# Design review: a minibinder against a Streptomyces DUF3558 domain-containing protein

Target sequence: MISEPELVGDVTFPEPRTASGGPAAPDTLGTETPPAPRPRRPWLWAVGGAAVASALWAGGLYAYESRGVDLGGYRSTRNLCLETDLKAVSTALGKKVTATSPETEEHPALDRATCSLKLGPENNYFEVLVSYQLHKVTDPGPEFEAVLEQFPGDEAGERVEGLGEAAFKTPYDAESGRSAEVDVLDGQAVFSLYIVAVQMEEGGEGKPPAEPTEDVDLSGIEEFLMEDARALMAKLKK

Starting minibinder sequence: MKEIIKLLFSNKRMGKRLQALLQALKRIAKETKDPEEKKKKVERLAESFMKRYYNKNDPFYYIFKLIVEYLIKKVLQ

Modelled complex:
């Protein structure tokens, strides 16, 4: 490799030093880095620039994606059961909440809380499932109705006005579901209230089944689910 | 089995009923300390639920029966 080029740069040159035409001049010995008339590391500057730009881009993108969305005043809860009253449903059925089971799950993209409530005595009661999802990254709105219809035969239900941004009710139907449900979207929050009868037959032959299930008509219960949904939404907002 | 159950629990209608059963089974298992009594109560609740919501003439009856048996097994573990 000839380091004698016309652009011989060496640290001892005065650009160094006369830049120097003499690649092997003895007086330049202490600066035996070859004169660098050629750009020895132009790609290193390009790579370094690209790496810095990529890091700034990645850092900026990370910071932007780490921003929270506007939650519309909705807050997370560690125990949804403490926020859930079911006053309307309880009054309509003449049954008290006798047990609750909260569950929570936190993810970077959403917080999920559920409360399972038992209304009534041990052997003849209603199970109410209350679900609250707070989406922290994406808007759940565009997919809200489609999620309710995800499988063949699923339907979103009847659209409800005046309950959040969008809402659907699934009225009680003795033939198809024997249950009722209300689903509500309000900005970044998704709510679901579902009710179904639960019965446990007493053991033994002397225990008539008593047919307690046919005596329970849930027709219209979805309207009371909507009242309790509205109360729950108000409790979690602000 | 686990993946089938996850899929069903994500389904609005099929999943909600099974979720309600699971919560009821978990509650009764938590409240019952005697392992023999716990098993009896869990199985009785599941059987009553199957009789109420599923019919042996339903073409999907045996699929739901298998799922419910899996839930019982999971709750009793």
């Amino acid at each position: 490799m000839i380091s004698e080029p016309e652009l011989v740069g060496d640290v001892t040159f005065p650009e160094p030093r006369t830049a120097s035409g003499g690649p092997a001049a003895p007086d330049t010995l202490g600066t035996e880095t070859p004169p660098a008339p050629r750009p020895r590391r132009p790609w290193l500057w390009a790579v370094g620039g690209a790496a810095v730009a990529s890091a700034l881009w990645a850092g900026g993108l990370y910071a932007y994606e780490s921003r929270g969305v506007d939650l519309g005043g909705y807050r997370s809860t560690r125990n949804l059961c403490l926020e859930t009253d079911l006053k309307a449903v309880s009054t309509a059925l003449g049954k008290k909440v006798t047990a609750t089971s909260p569950e929570t799950e936190e993810h970077p993209a959403l917080d999920r809380a559920t409360c399972s409530l038992k209304l009534g005595p041990e052997n003849n009661y209603f199970e109410v499932l209350v679900s609250y999802q707070l989406h922290k990254v994406t808007d759940p709105g565009p997919e809200f109705e489609a999620v309710l219809e995800q499988f063949p035969g699923d339907e979103a239900g009847e659209r409800v006005e005046g309950l959040g941004e969008a809402a659907f009710k699934t009225p009680y139907d003795a033939e198809s579901g024997r249950s009722a449900e209300v689903d509500v979207l309000d900005g970044q929050a998704v709510f679901s209230l579902y009710i179904v009868a639960v019965q446990m037959e007493e053991g033994g032959e002397g225990k008539p089944p008593a047919e307690p299930t046919e005596d329970v008509d849930l027709s219209g219960i979805e309207e009371f689910l909507m009242e309790d949904a509205r109360a729950l939404m108000a409790k979690l907002k602000k | 089995m686990k993946e089938i159950i996850k899929l069903l629990f994500s389904n609005k209608r099929m999943g909600k009923r099974l979720q309600a059963l699971l919560q009821a089974l978990k509650r009764i298992a938590k409240e019952t300390k005697d392992p023999e009594e716990k098993k009896k109560k869990v199985e009785r609740l599941a059987e009553s639920f199957m009789k109420r919501y599923y019919n042996k003439n339903d073409p999907f009856y045996y699929i739901f029966k298998l799922i419910v048996e899996y839930l019982i097994k999971k709750v009793l573990q």

The site on the target, a DUF3558 domain-containing protein from Streptomyces, was a face of β-strands bordered by loops and a short helical stretch. The 77-residue binder laid its second helix across the strands, near the acidic Glu103, Glu127, Glu181 and Asp183. Its first helix met Phe151, and its third reached Arg178, Val196 and Met200. Throughout, residues numbered 99 or higher are the target's, and lower numbers are the binder's.

All structures and effects here were computed rather than measured, with outcomes judged by how a structure prediction model scored the interface. Each mutant was made from the working design, the best up to that point, and compared with it.

## The second helix and its flanking contacts

R27N+L45T was predicted to impair binding severely. The binder's Arg27 had formed a salt bridge with the target's Glu127, hydrogen-bonded to Ser116 and rested against Lys118, while Leu45 had touched Met200. The mutant could not be placed reliably. Asparagine lacks arginine's reach and charge, and threonine offers less nonpolar surface than leucine, so either mutation could have been responsible.

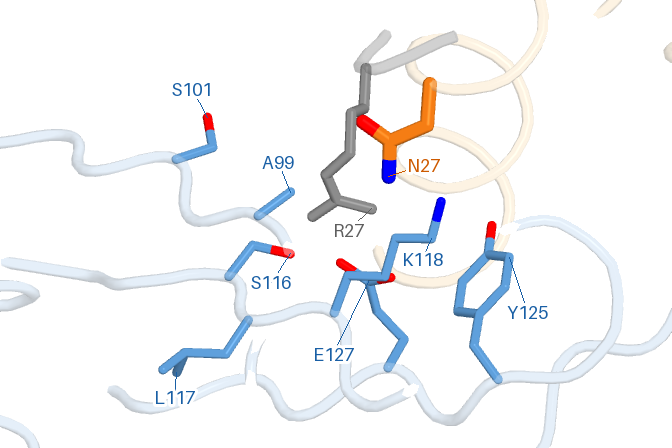
R27N near the target's Ser116, Lys118 and Glu127, with the old side chain gray, the new one orange and target residues blue. Dashes in these pictures mark polar contacts in a single prediction; the text counts only contacts that most of the models share.

K12R+K40R left the score essentially unchanged and was not adopted. Lys12 had paired with Asp183; Arg12 paired with both Glu181 and Asp183 and hydrogen-bonded to the backbone of Leu148 and Glu155. Position 40, previously without a stable partner, gained a salt bridge to Glu205. However, the binder shifted, and Arg13 and Arg17 lost their hydrogen bonds to the target's backbone, perhaps cancelling the gains.

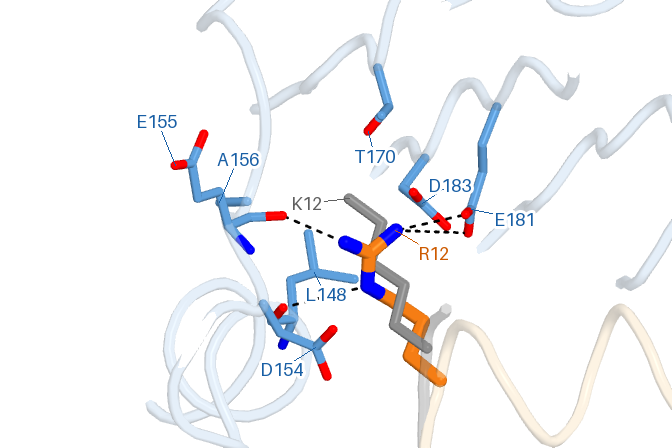
K12R beside the target's Leu148, Glu155, Glu181 and Asp183.

Q23F+R52F was computed to be about neutral, so the starting design stayed. Gln23 had touched only Ser116, whereas Phe23 spread across Ser101, Glu103, Thr114, Ser116 and Leu129. Phe52 retained the backbone hydrogen bond to Arg178 and removed a close pairing of positive charges, but gave up Arg52's hydrogen bond to Gln199. A gain at one position may have masked a loss at the other.

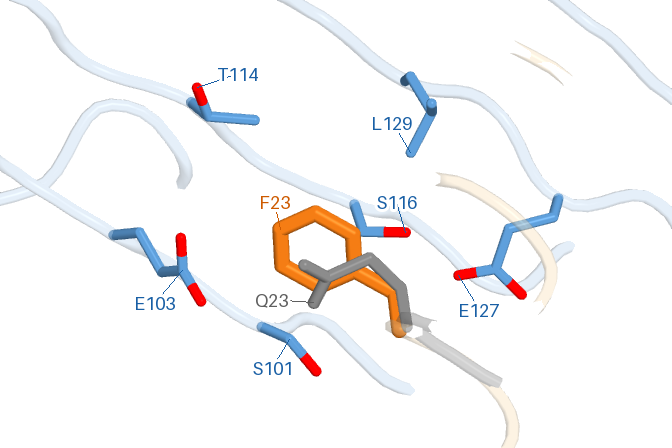
Q23F over the target's Ser101, Glu103, Thr114, Ser116 and Leu129.

K26F+R27D was computed to be strongly unfavorable. The binder's Lys26 and Arg27 had formed salt bridges with Glu103 and Glu127, respectively, and the mutant yielded no dependable model of the complex. Removing both positive charges and introducing a negative one probably suited these acidic strands poorly.

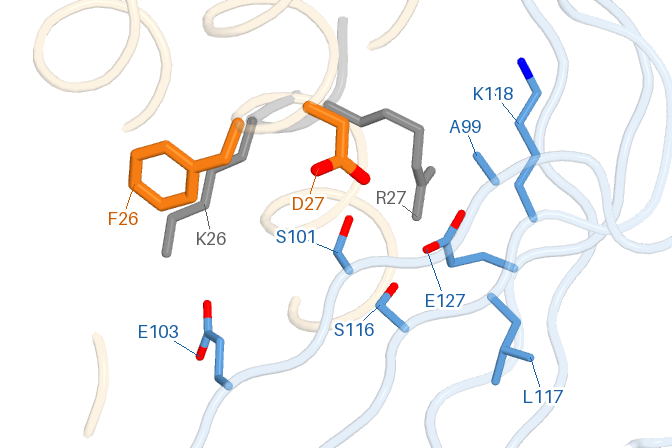
K26F+R27D laid onto the working design's pose, near the target's Glu103, Lys118 and Glu127.

L7K+Y53V was far inferior by the score. Leu7 had leaned on the target's Phe151, and Tyr53 had lain against Arg178 and Val196 while hydrogen-bonding to the backbone of Ala197. The mutant's placement was too uncertain to read new contacts. Plausibly, lysine was a poor partner for the phenyl ring, valine was too short to replace tyrosine, or both.

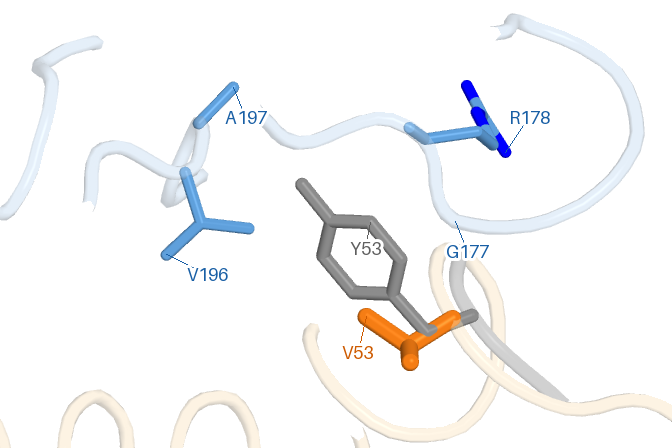
Y53V superimposed on the working design's pose, by the target's Arg178, Val196 and Ala197.

R27K+K41N was predicted to impair binding greatly. Lys27 preserved arginine's links to Ser116, Lys118 and Glu127, and position 41 only grazed the target before and after, so the mutated residues' contacts did not explain the result. Elsewhere, Lys26 lost its salt bridge to Glu103, and Arg17 and Arg52 lost hydrogen bonds to Gly177 and Arg178.

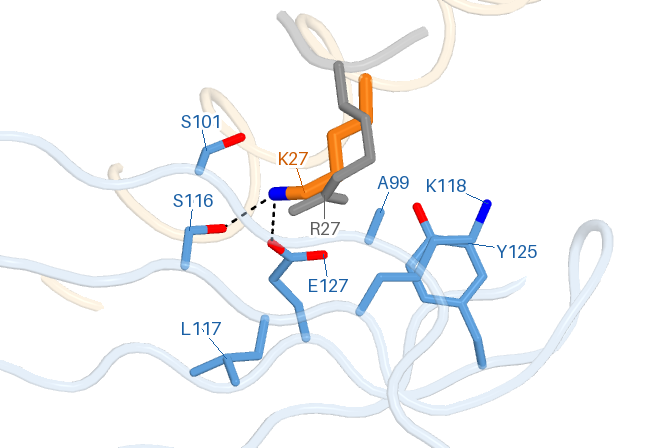
R27K among the target's Ala99, Ser116, Lys118 and Glu127.

## The strand face and the loops around it

R13K+A24S was predicted to improve binding and became the working design. Ala24 had scarcely reached the target's Tyr125 and Glu127; serine added a hydroxyl that hydrogen-bonded to both with little extra bulk. Lys13 gave up arginine's contacts with Glu155 and only brushed Gly153 and Asp154, while neighboring Lys12 gained a hydrogen bond from its backbone to Asp154. Ser24 offered the more obvious explanation, but the two mutations were never separated.

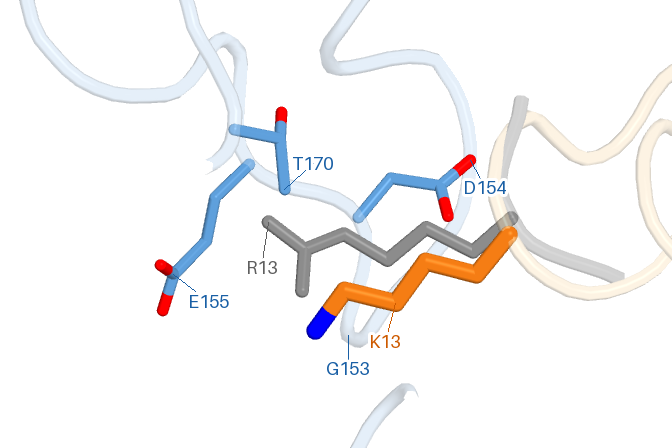
R13K alongside the target's Gly153, Asp154 and Glu155.

R17H+Y53N was inferior by the score. His17 kept arginine's hydrogen bond to the Gly177 backbone and added one to Tyr194. Asn53 still hydrogen-bonded to Ala197, but touched Gly177 in place of Arg178 and Val196. The binder's Arg52 also lost a salt bridge to Asp215 present in the working design. The new polar contact apparently could not offset these losses.

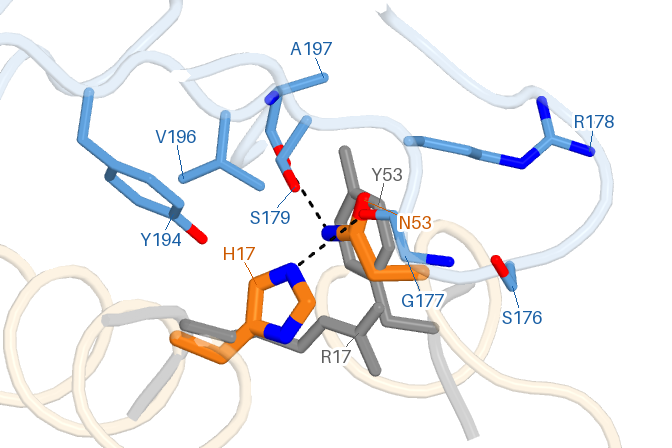
R17H+Y53N near the target's Gly177, Arg178, Tyr194, Val196 and Ala197.

I28M+Y53W was computed to be highly unfavorable. Met28 touched the target's Met200, as isoleucine had. Trp53 lost all of tyrosine's contacts and merely skimmed Gly177 and Tyr194, and the distant Lys12 lost hydrogen bonds to Asp154, Glu155 and Thr170. The larger ring probably did not fit where tyrosine had, although an effect of Met28 could not be excluded.

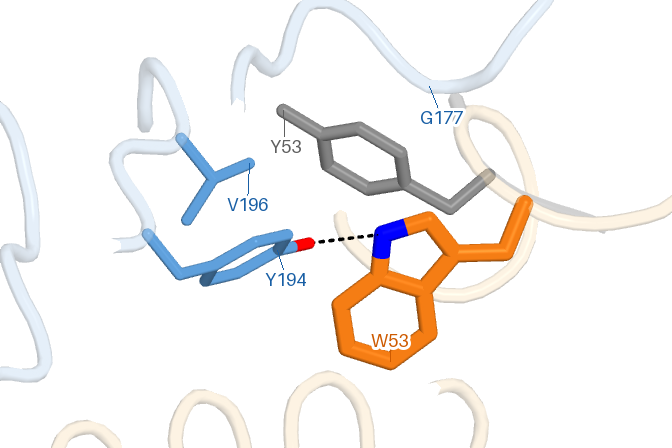
Y53W with the earlier binder laid onto the mutant's pose, beside the target's Gly177, Tyr194 and Val196.

K16R+Q23F was superior by the score, and both mutations were carried forward. Arg16 retained lysine's contacts with Glu181, Ser192 and Tyr194 and added a salt bridge to Asp183, as suits a guanidinium group able to span two carboxylates. Phe23 again covered the strand surface from Ser101 to Leu129, where glutamine had met only Ser116. Leu8 reached Phe151, and Lys13 settled against Leu148 and Asp154 as Lys12 lost hydrogen bonds in that region. Since Q23F had been neutral alongside R52F, the gain could not be assigned to it alone.

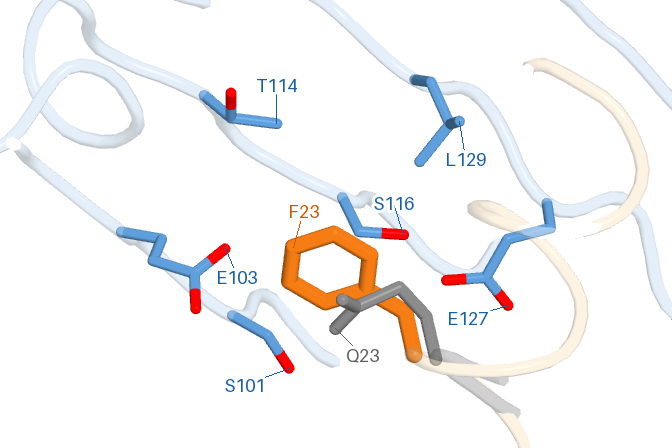
Q23F against the target's Ser101, Glu103, Thr114, Ser116 and Leu129.

F23Q+K26H was predicted to impair binding. The restored Gln23 hydrogen-bonded to Ser116 but relinquished the ring's broad coverage. His26, shorter than lysine and usually uncharged, lost the salt bridge to Glu103 and found no lasting replacement. Both mutations thinned the contacts on the same patch, and either may have contributed.

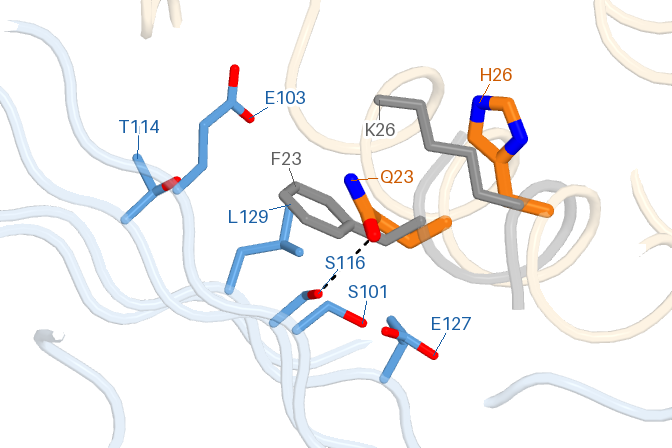
F23Q+K26H facing the target's Ser101, Glu103, Thr114, Ser116 and Leu129.

## The third helix and the loop before the second

R52F+Y53N was computed to be unfavorable. Arg52 had sat near the like-charged Arg178, but had also hydrogen-bonded to it through the backbone and paired with Asp215. Phe52 touched only Gln199. Asn53 kept the Ala197 hydrogen bond without tyrosine's packing on Arg178 and Val196. Any relief of charge repulsion seemed to be outweighed by the missing contacts.

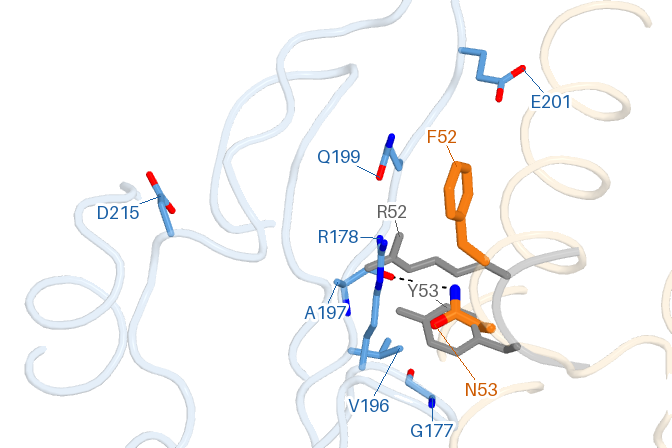
R52F+Y53N near the target's Arg178, Val196, Ala197, Gln199 and Asp215.

By the score, K12R+Y53N was inferior to the working design. Lys12 had by now moved to Gln150 and Phe151; Arg12 instead engaged Leu148, Glu155, Glu181 and Asp183. Meanwhile Lys13 lost its packing on Leu148 and Asp154, so the new contacts were partly an exchange. Asn53 again held only Ala197, a likely source of the decline.

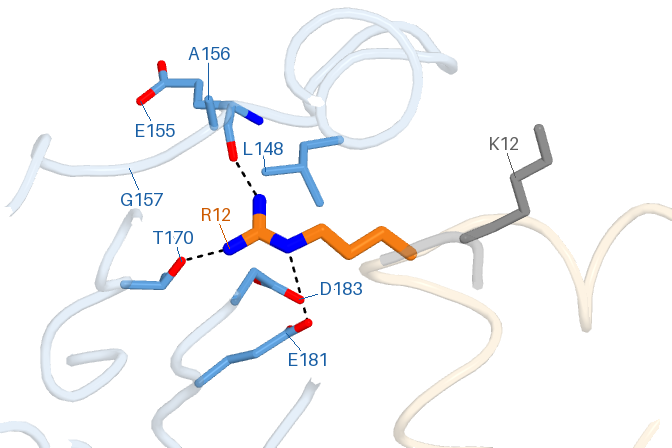
K12R next to the target's Leu148, Glu155, Glu181 and Asp183.

For K40R+Y53N, the prediction was impaired binding. Neither lysine nor arginine at position 40 had a persistent target partner, making this the closest test of Y53N alone. Asparagine once more preserved the Ala197 hydrogen bond and lost the packing on Arg178 and Val196. Every mutant containing Y53N was inferior, suggesting that the hydrogen bond was insufficient without tyrosine's ring.

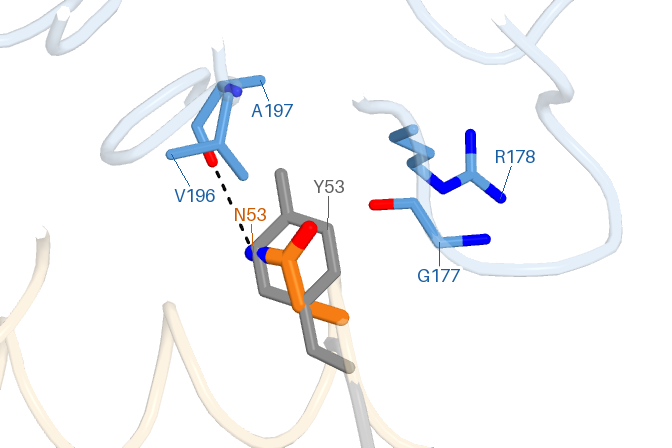
Y53N by the target's Gly177, Arg178, Val196 and Ala197.

## Small side chains at the interface

S10A+S24H was computed to be strongly unfavorable. The binder's Ser10 had made only glancing contact with Arg112, while Ser24 had hydrogen-bonded to Tyr125 and Glu127. No trustworthy pose emerged for the mutant. Histidine may have been too bulky for a position that accommodated alanine and serine, though S10A could also have disturbed the binder's loop.

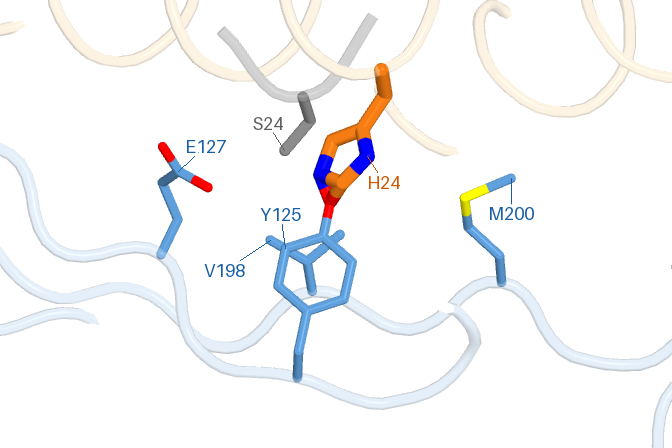
S24H near the target's Tyr125, Glu127, Val198 and Met200.

## What the target asks of a binder

The best design carried R13K+K16R+Q23F+A24S. It was superior to the starting design by the score, and its interface was predicted with confidence.

Final sequence: MKEIIKLLFSNKKMGRRLQALLFSLKRIAKETKDPEEKKKKVERLAESFMKRYYNKNDPFYYIFKLIVEYLIKKVLQ

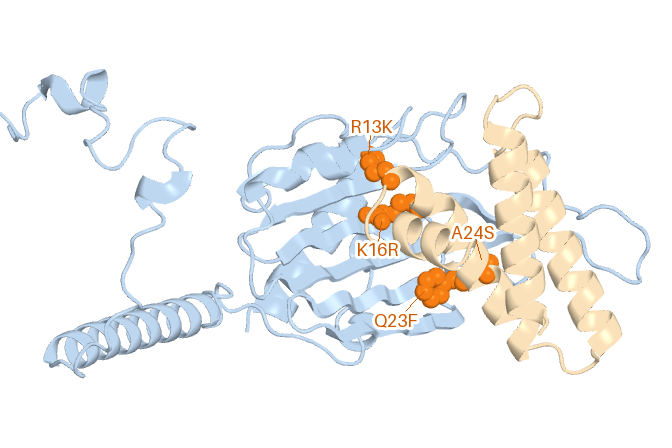
The whole final complex, with the target pale blue, the binder pale orange and side chains that differ from the start as orange spheres.

Because mutations came in pairs, the preferences at individual positions remain inferences. The predictions favored a second helix bearing long, positive side chains: Lys13 and Arg16 at the target's acidic Glu181 and Asp183 patch, Lys26 at Glu103, and Arg27 at Glu127. Between them, they favored an aromatic ring at position 23 to cover the strands and a small hydroxyl at position 24 for Tyr125 and Glu127. On the flanks, the best model had Leu7 and Leu8 against Phe151, Ile28 and Leu45 against Met200, and Tyr53 supplying both packing and a hydrogen bond beside Val196 and Ala197.

The predictions argued against replacing Tyr53 with either a smaller or a larger side chain, removing the charge at position 26, or placing a bulky residue at position 24. Every mutant that replaced Arg27 fared much worse, even with lysine. Extra salt bridges brought no predicted benefit when established contacts were lost along the way.